Student: The target is an HdeA/HdeB family protein from unclassified Hyphomicrobiales.

Its sequence, possibly a single domain, is: MNKVYVAAALALGLFAAGPASAQVVDMSTIKCEDFLKSSADDIGALLMWISGYYANEDDETTVDFGKMKENGIKIANYCKDNPTIGLLNATEKALGRDN

The starting antibody Fv, numbered sequentially along each chain, is: VH: QVQLQESGPGLVKPSETLSLTCTVSGGSVNTAAYGWGWIRQPPGKGLEWIGSIYFAGFTDYNPSLKSRVTISVDTSKNQFSLKMNSMTAADTAVYYCARLDYVDPGPDHPITNVYFDYWGQGTLVTVSS VL: QSALTQPPSVSGAPGQRVAISCTGSSANIGDDYPVHWYQQLPRTAPKLLIYGNNKRPSGVPDRFSGSQSGTSASLVITGLQPEDEADYFCQSYDSSLDAWVFGTGTKVTVL

Tutor: The structures and the effects at their binding interfaces are all computational predictions, not measurements.

Student: What happens with heavy A32F in CDR-H1 and heavy Y102M in CDR-H3?

Tutor: The pair is predicted to strongly destabilize the complex. In the starting design, heavy A32 grazes target F35, L36, I43 and A76, while heavy Y102 rests against target I73 and N77. The variant has no reliable pose, so crowding by the phenylalanine and loss of the tyrosine ring are only possible explanations.

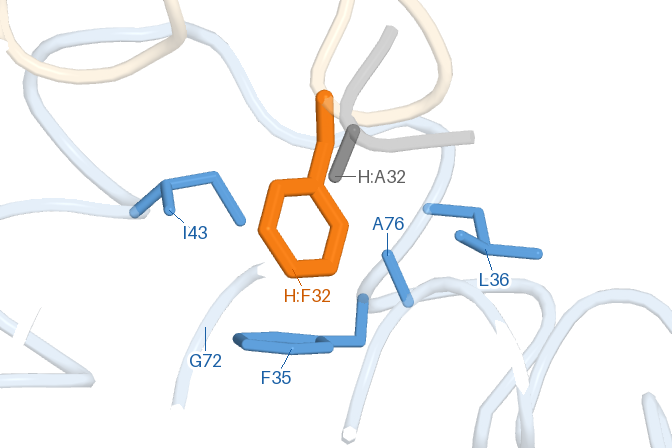
Heavy A32F beside target F35, L36, I43 and A76, with the old side chain gray, the new one orange and target residues blue. Here and below, any dashes link polar atoms that lie close in one sampled model; the description keeps to bonds found in a majority of the models.

Student: And heavy G106Q, in CDR-H3?

Tutor: Predicted stability is about the same, so it is not kept. The glycine skims target K74 and A94. Glutamine gains a backbone hydrogen bond to target K74, but heavy Y102 loses its packing against target N77, perhaps cancelling the benefit.

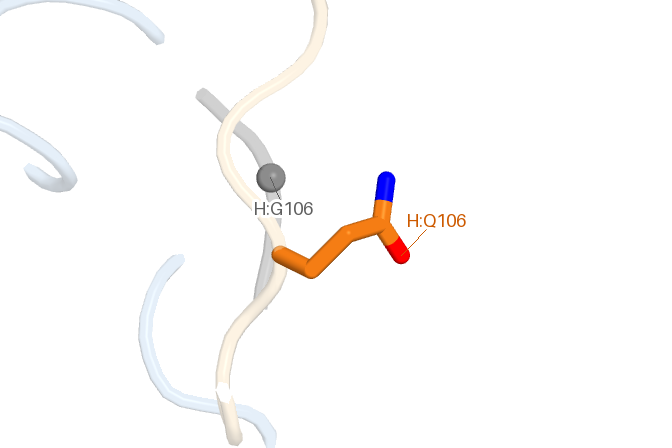
Heavy G106Q, with no target residue near enough to draw.

Student: What about heavy Y34E in CDR-H1 with heavy F55L in CDR-H2?

Tutor: They leave predicted stability essentially unchanged, and the starting design stays. Heavy Y34 lies against target K80, whereas glutamate finds no lasting contact. Heavy F55 covers target I43, L47, K69, G72 and I73, of which the smaller leucine keeps G72 and I73. The contacts don't explain why these losses are tolerated.

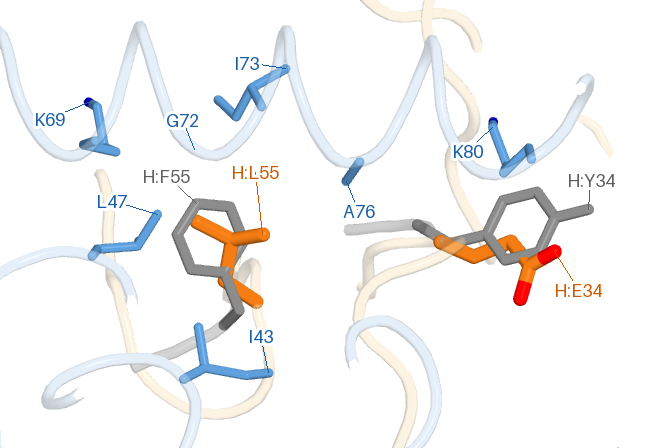
Heavy Y34E and F55L with target I43, L47, G72, I73 and K80.

Student: Does heavy P105Y, in CDR-H3, change anything?

Tutor: It is predicted to be neutral and is set aside. The proline touches target N77, while tyrosine makes no steady contact, suggesting that this packing is dispensable.

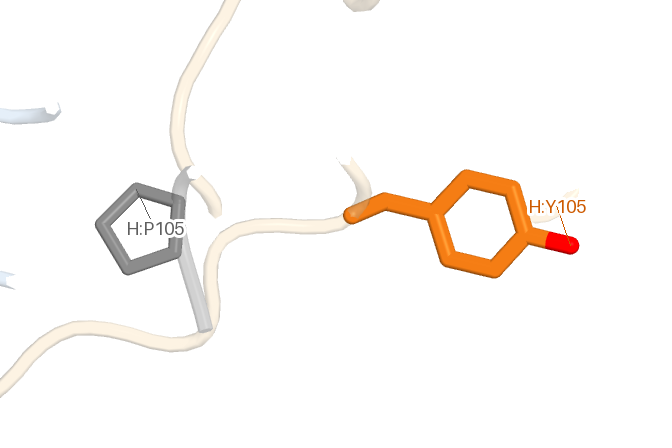
Heavy P105Y, with the old binder overlaid on the new pose and no target residue within drawing range.

Student: How do heavy N30P in CDR-H1 and heavy F58E in CDR-H2 fare?

Tutor: They are predicted to destabilize the complex, and no dependable pose emerges. Heavy N30 only brushes target residues L36 through A40, but heavy F58 sits against target F65, M68 and K69. A charge beside that largely nonpolar patch may be costly, though proline could also distort its loop.

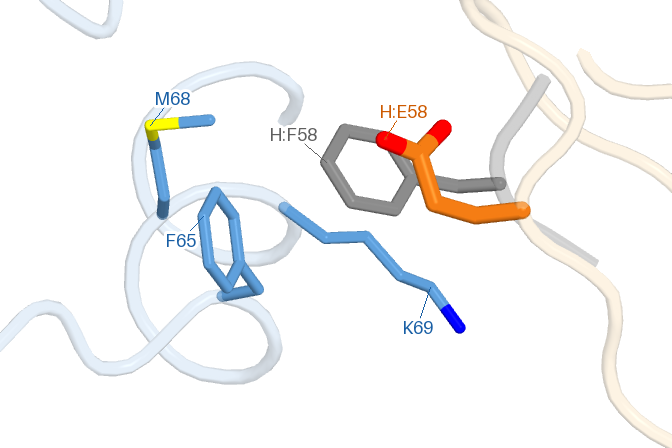
Heavy F58E with target F65, M68 and K69.

Student: What does heavy I111H do in CDR-H3?

Tutor: It is predicted to stabilize the complex, making this the best design so far. Isoleucine packs against target E70, I73 and K74, while histidine just grazes E70. However, neighboring heavy T112 gains a backbone hydrogen bond to target E70 and packing against I73, as heavy P107 loses its hydrogen bond to target K74. The benefit may come from the loop resettling along the target helix.

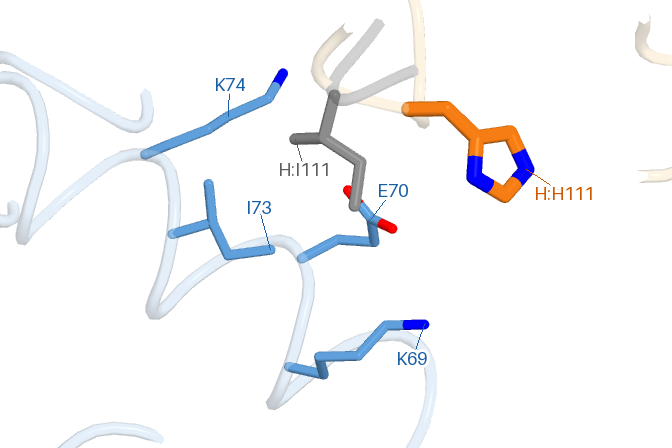
Heavy I111H with target K69, E70, I73 and K74.

Student: Building on that, what about heavy Y54N and T59I in CDR-H2?

Tutor: Strong destabilization is predicted, with no trustworthy pose. Heavy Y54 leans on target K69 and I73, while heavy T59 hardly reaches that lysine. Short, polar asparagine probably cannot replace the ring, but the two effects aren't separated.

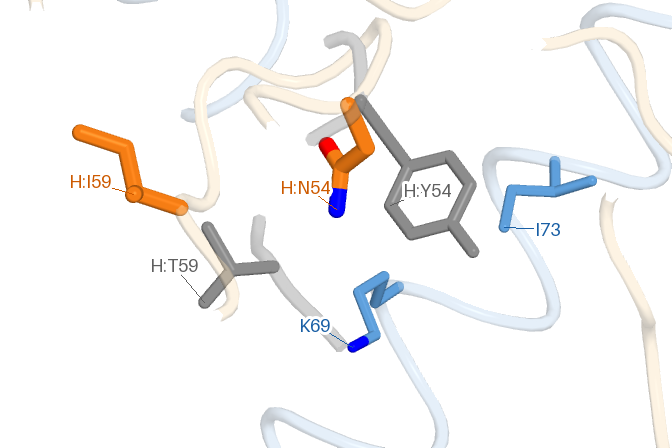
Heavy Y54N and T59I with target K69 and I73.

Student: And heavy A33Y, in CDR-H1?

Tutor: This variant is predicted to destabilize the complex greatly. Tyrosine keeps alanine's packing and backbone hydrogen bond with target K80 and also reaches target L36. But heavy A32 loses its backbone-to-backbone hydrogen bond with target L36, and heavy Y34 comes off target K80. The larger ring may displace its neighbors here.

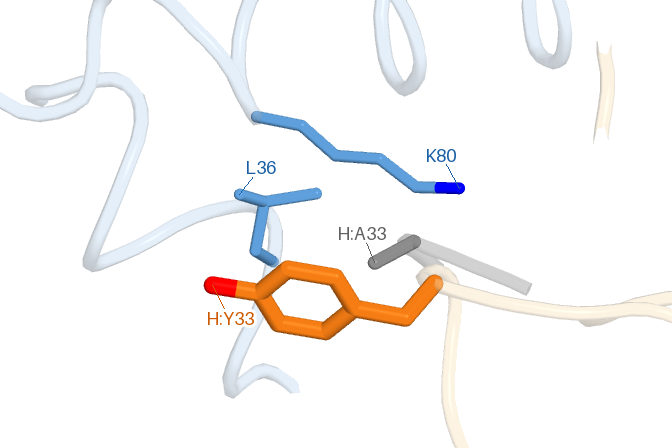
Heavy A33Y with target L36 and K80.

Student: What comes of heavy Y34F with heavy Y102R?

Tutor: The prediction is a much less stable complex, without a reliable pose. Heavy Y34, which contacts target K80, loses only a hydroxyl. Heavy Y102 trades its ring against target I73 and N77 for a positive charge near a lysine-rich helix. That seems the likelier cause, though it isn't isolated.

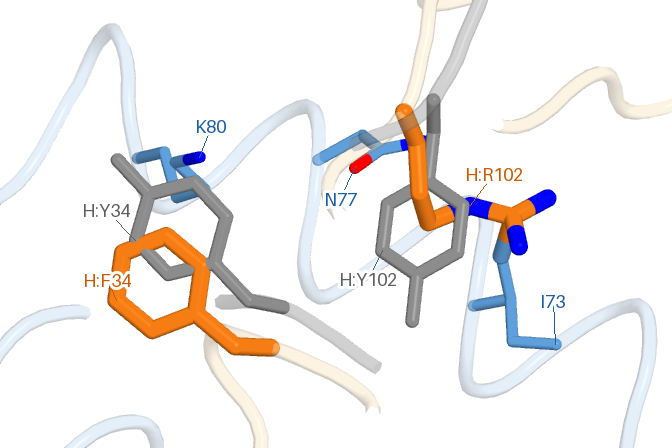
Heavy Y34F and Y102R with target I73, N77 and K80.

Student: How about heavy A33Q, together with heavy D101W in CDR-H3?

Tutor: Together they are predicted to destabilize the complex severely. Glutamine gives up alanine's hydrogen bond and packing with target K80 and merely brushes target L36. Tryptophan lies against that lysine but cannot form aspartate's salt bridge. New contacts from heavy N30 and A32 apparently don't compensate.

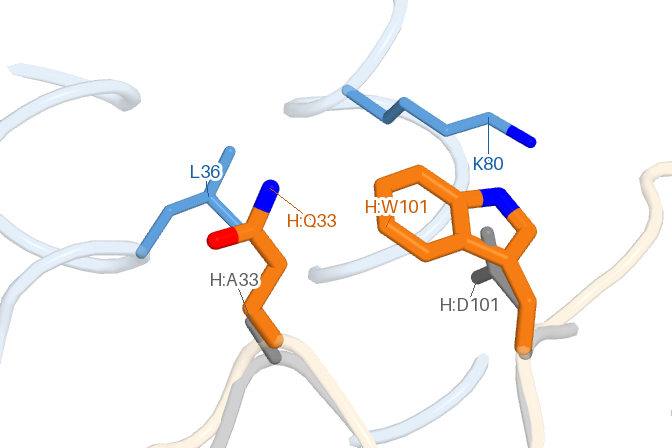
Heavy A33Q and D101W with target L36 and K80, the old binder overlaid on the new pose.

Student: What about heavy F58Q and H111Y?

Tutor: A large loss of stability is predicted. Glutamine keeps contact with target K69 but loses F65 and M68, which suit a nonpolar ring. Tyrosine, like histidine, only skims target E70, and heavy T112 loses its hydrogen bond there. Either substitution could contribute.

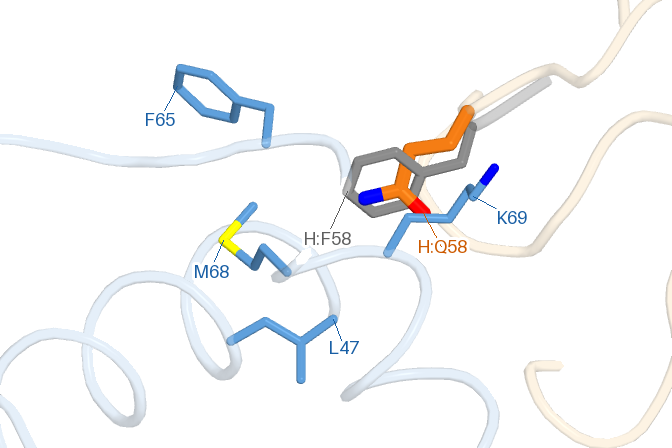
Heavy F58Q with target L47, F65, M68 and K69.

Student: And heavy Y102L with heavy D104E, both in CDR-H3?

Tutor: These are predicted to strongly destabilize the complex, leaving the pose uncertain. Heavy D104 has only glancing contact with target K74 and N77, whereas heavy Y102 packs against target I73 and N77. Methionine, arginine and leucine variants all fare poorly, hinting that the ring matters, but each carries a second substitution.

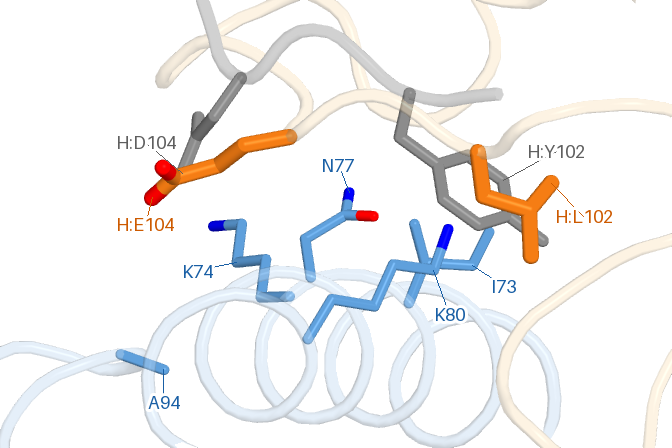
Heavy Y102L and D104E with target I73, K74, N77 and K80.

Student: What does heavy F58N do alone?

Tutor: By itself it is predicted to destabilize the complex sharply. There is no dependable pose to inspect, but the effect belongs to this position. Along with the glutamate and glutamine variants, it suggests that target F65 and M68 favor a large nonpolar partner.

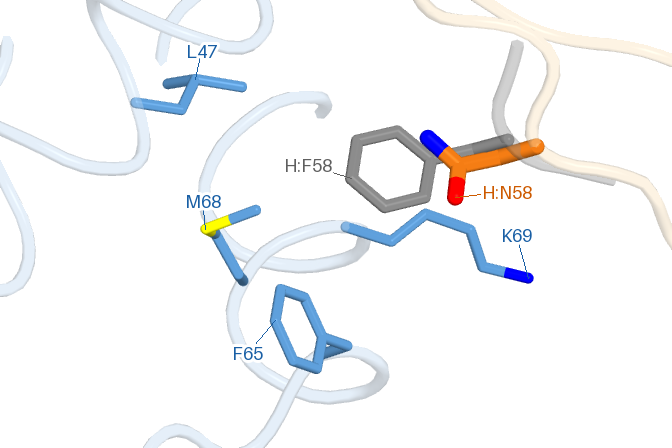
Heavy F58N with target L47, F65, M68 and K69.

Student: And heavy Y54F?

Tutor: Removing that hydroxyl is predicted to destabilize the complex. The ring still meets target I73 but leaves K69, and heavy Y34 loses target K80, despite gains at heavy N30 and A32. The hydroxyl may help position the ring.

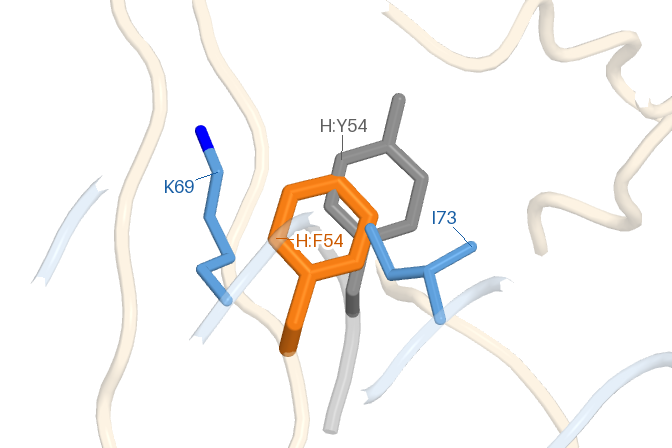
Heavy Y54F with target K69 and I73.

Student: What happens when heavy F55L is paired with heavy T112V in CDR-H3?

Tutor: The pair is predicted to stabilize the complex and joins heavy I111H in the best design so far. Leucine keeps target G72 and I73, exchanging I43 and L47 for K69. Valine loses the backbone hydrogen bond to target E70 but packs against K74 as well as I73. Its extra methyl may suit the isoleucine and the lysine's hydrocarbon stem, though neither substitution can take sole credit.

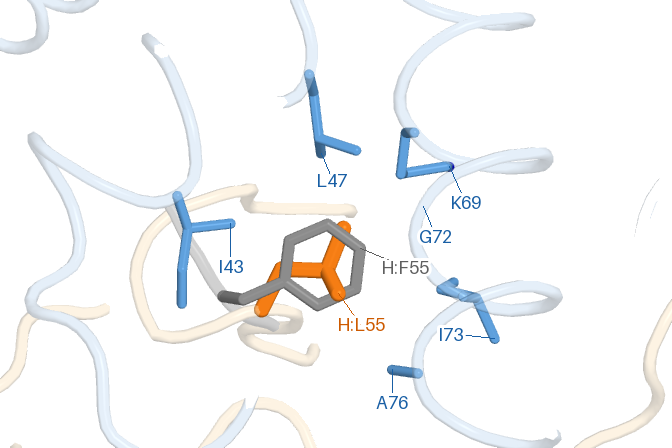
Heavy F55L with target I43, L47, K69, G72 and I73.

Student: On that design, what about heavy A33Y with heavy L100I in CDR-H3?

Tutor: Stabilization is predicted, so this becomes the best design so far. Tyrosine lacks alanine's backbone hydrogen bond to target K80 but spreads across L36, A76, N77 and K80. Heavy L55 gains target I43 and L47, while heavy A32 loses target L36. Neither residue at heavy position 100 steadily contacts the target. Since heavy A33Y alone is unfavorable in the earlier design, its fit may depend on heavy L100I, the intervening substitutions, or both.

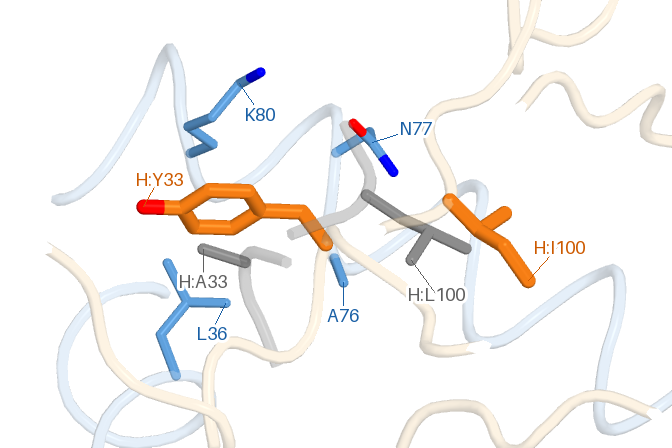
Heavy A33Y and L100I with target L36, A76, N77 and K80.

Student: How do heavy V114D in CDR-H3 and light W100L in CDR-L3 fare?

Tutor: Predicted stability hardly moves, and they aren't carried forward. Neither position has a lasting target contact before or after, although some packing disappears elsewhere, including heavy L55 against target I73.

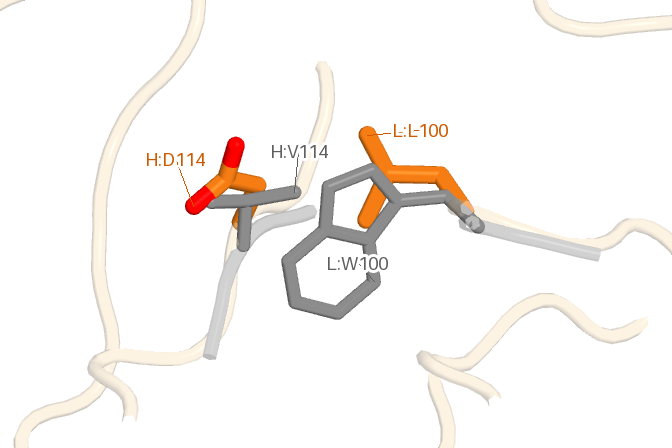
Heavy V114D and light W100L, with no target residue near enough to draw.

Student: And heavy V114D alone?

Tutor: It is predicted to strongly destabilize the complex. The position still has no steady target contact, but heavy Y33 loses target A76 and heavy D60 loses packing against target K69, while other contacts form. This doesn't readily explain so large an effect. Perhaps aspartate disturbs the antibody's own packing in a way that light W100L relieves.

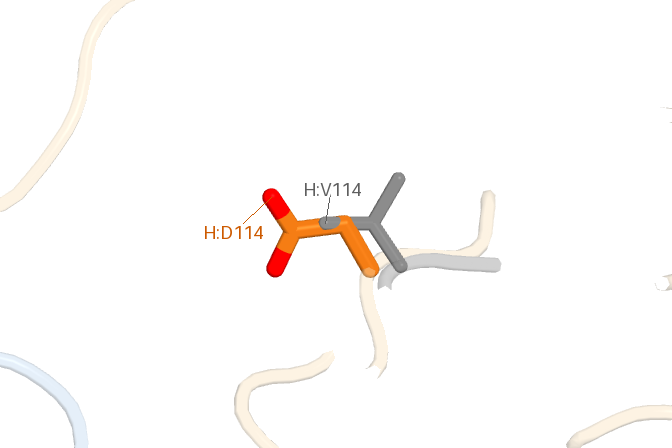
Heavy V114D, with no target residue within drawing range.

Student: Which design is best overall?

Tutor: The one carrying heavy A33Y, F55L, L100I, I111H and T112V. Its complex is predicted to be far more stable than the starting one, with a confidently modelled interface.

Its sequence is: VH: QVQLQESGPGLVKPSETLSLTCTVSGGSVNTAYYGWGWIRQPPGKGLEWIGSIYLAGFTDYNPSLKSRVTISVDTSKNQFSLKMNSMTAADTAVYYCARIDYVDPGPDHPHVNVYFDYWGQGTLVTVSS VL: QSALTQPPSVSGAPGQRVAISCTGSSANIGDDYPVHWYQQLPRTAPKLLIYGNNKRPSGVPDRFSGSQSGTSASLVITGLQPEDEADYFCQSYDSSLDAWVFGTGTKVTVL

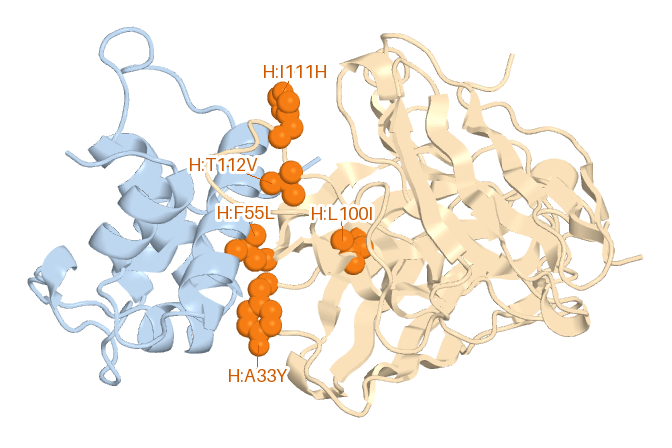
The whole final complex, with the target pale blue, the binder pale orange and side chains that differ from the start as orange spheres.

Student: So what does this target want from a binder?

Tutor: The predictions favor aromatic and aliphatic packing along its helices. Target I73 is central, met by tyrosines at heavy 54 and 102, leucine at heavy 55 and valine at heavy 112. Heavy F58 supplies a nonpolar ring for target F65 and M68, and heavy D60 a negative charge for a salt bridge with target K69. Small heavy A56 touches target I43 and makes a backbone hydrogen bond to target Y5. Heavy Y33 covers target L36, A76, N77 and K80, but is favored only alongside the other retained substitutions. Histidine at heavy 111 seems to help indirectly.

The predictions argue against polar replacements for heavy F58, removing the hydroxyl of heavy Y54, and introducing aspartate alone at heavy 114. Less certainly, because the evidence comes from paired substitutions, they also favor leaving heavy D101 and Y102 in place.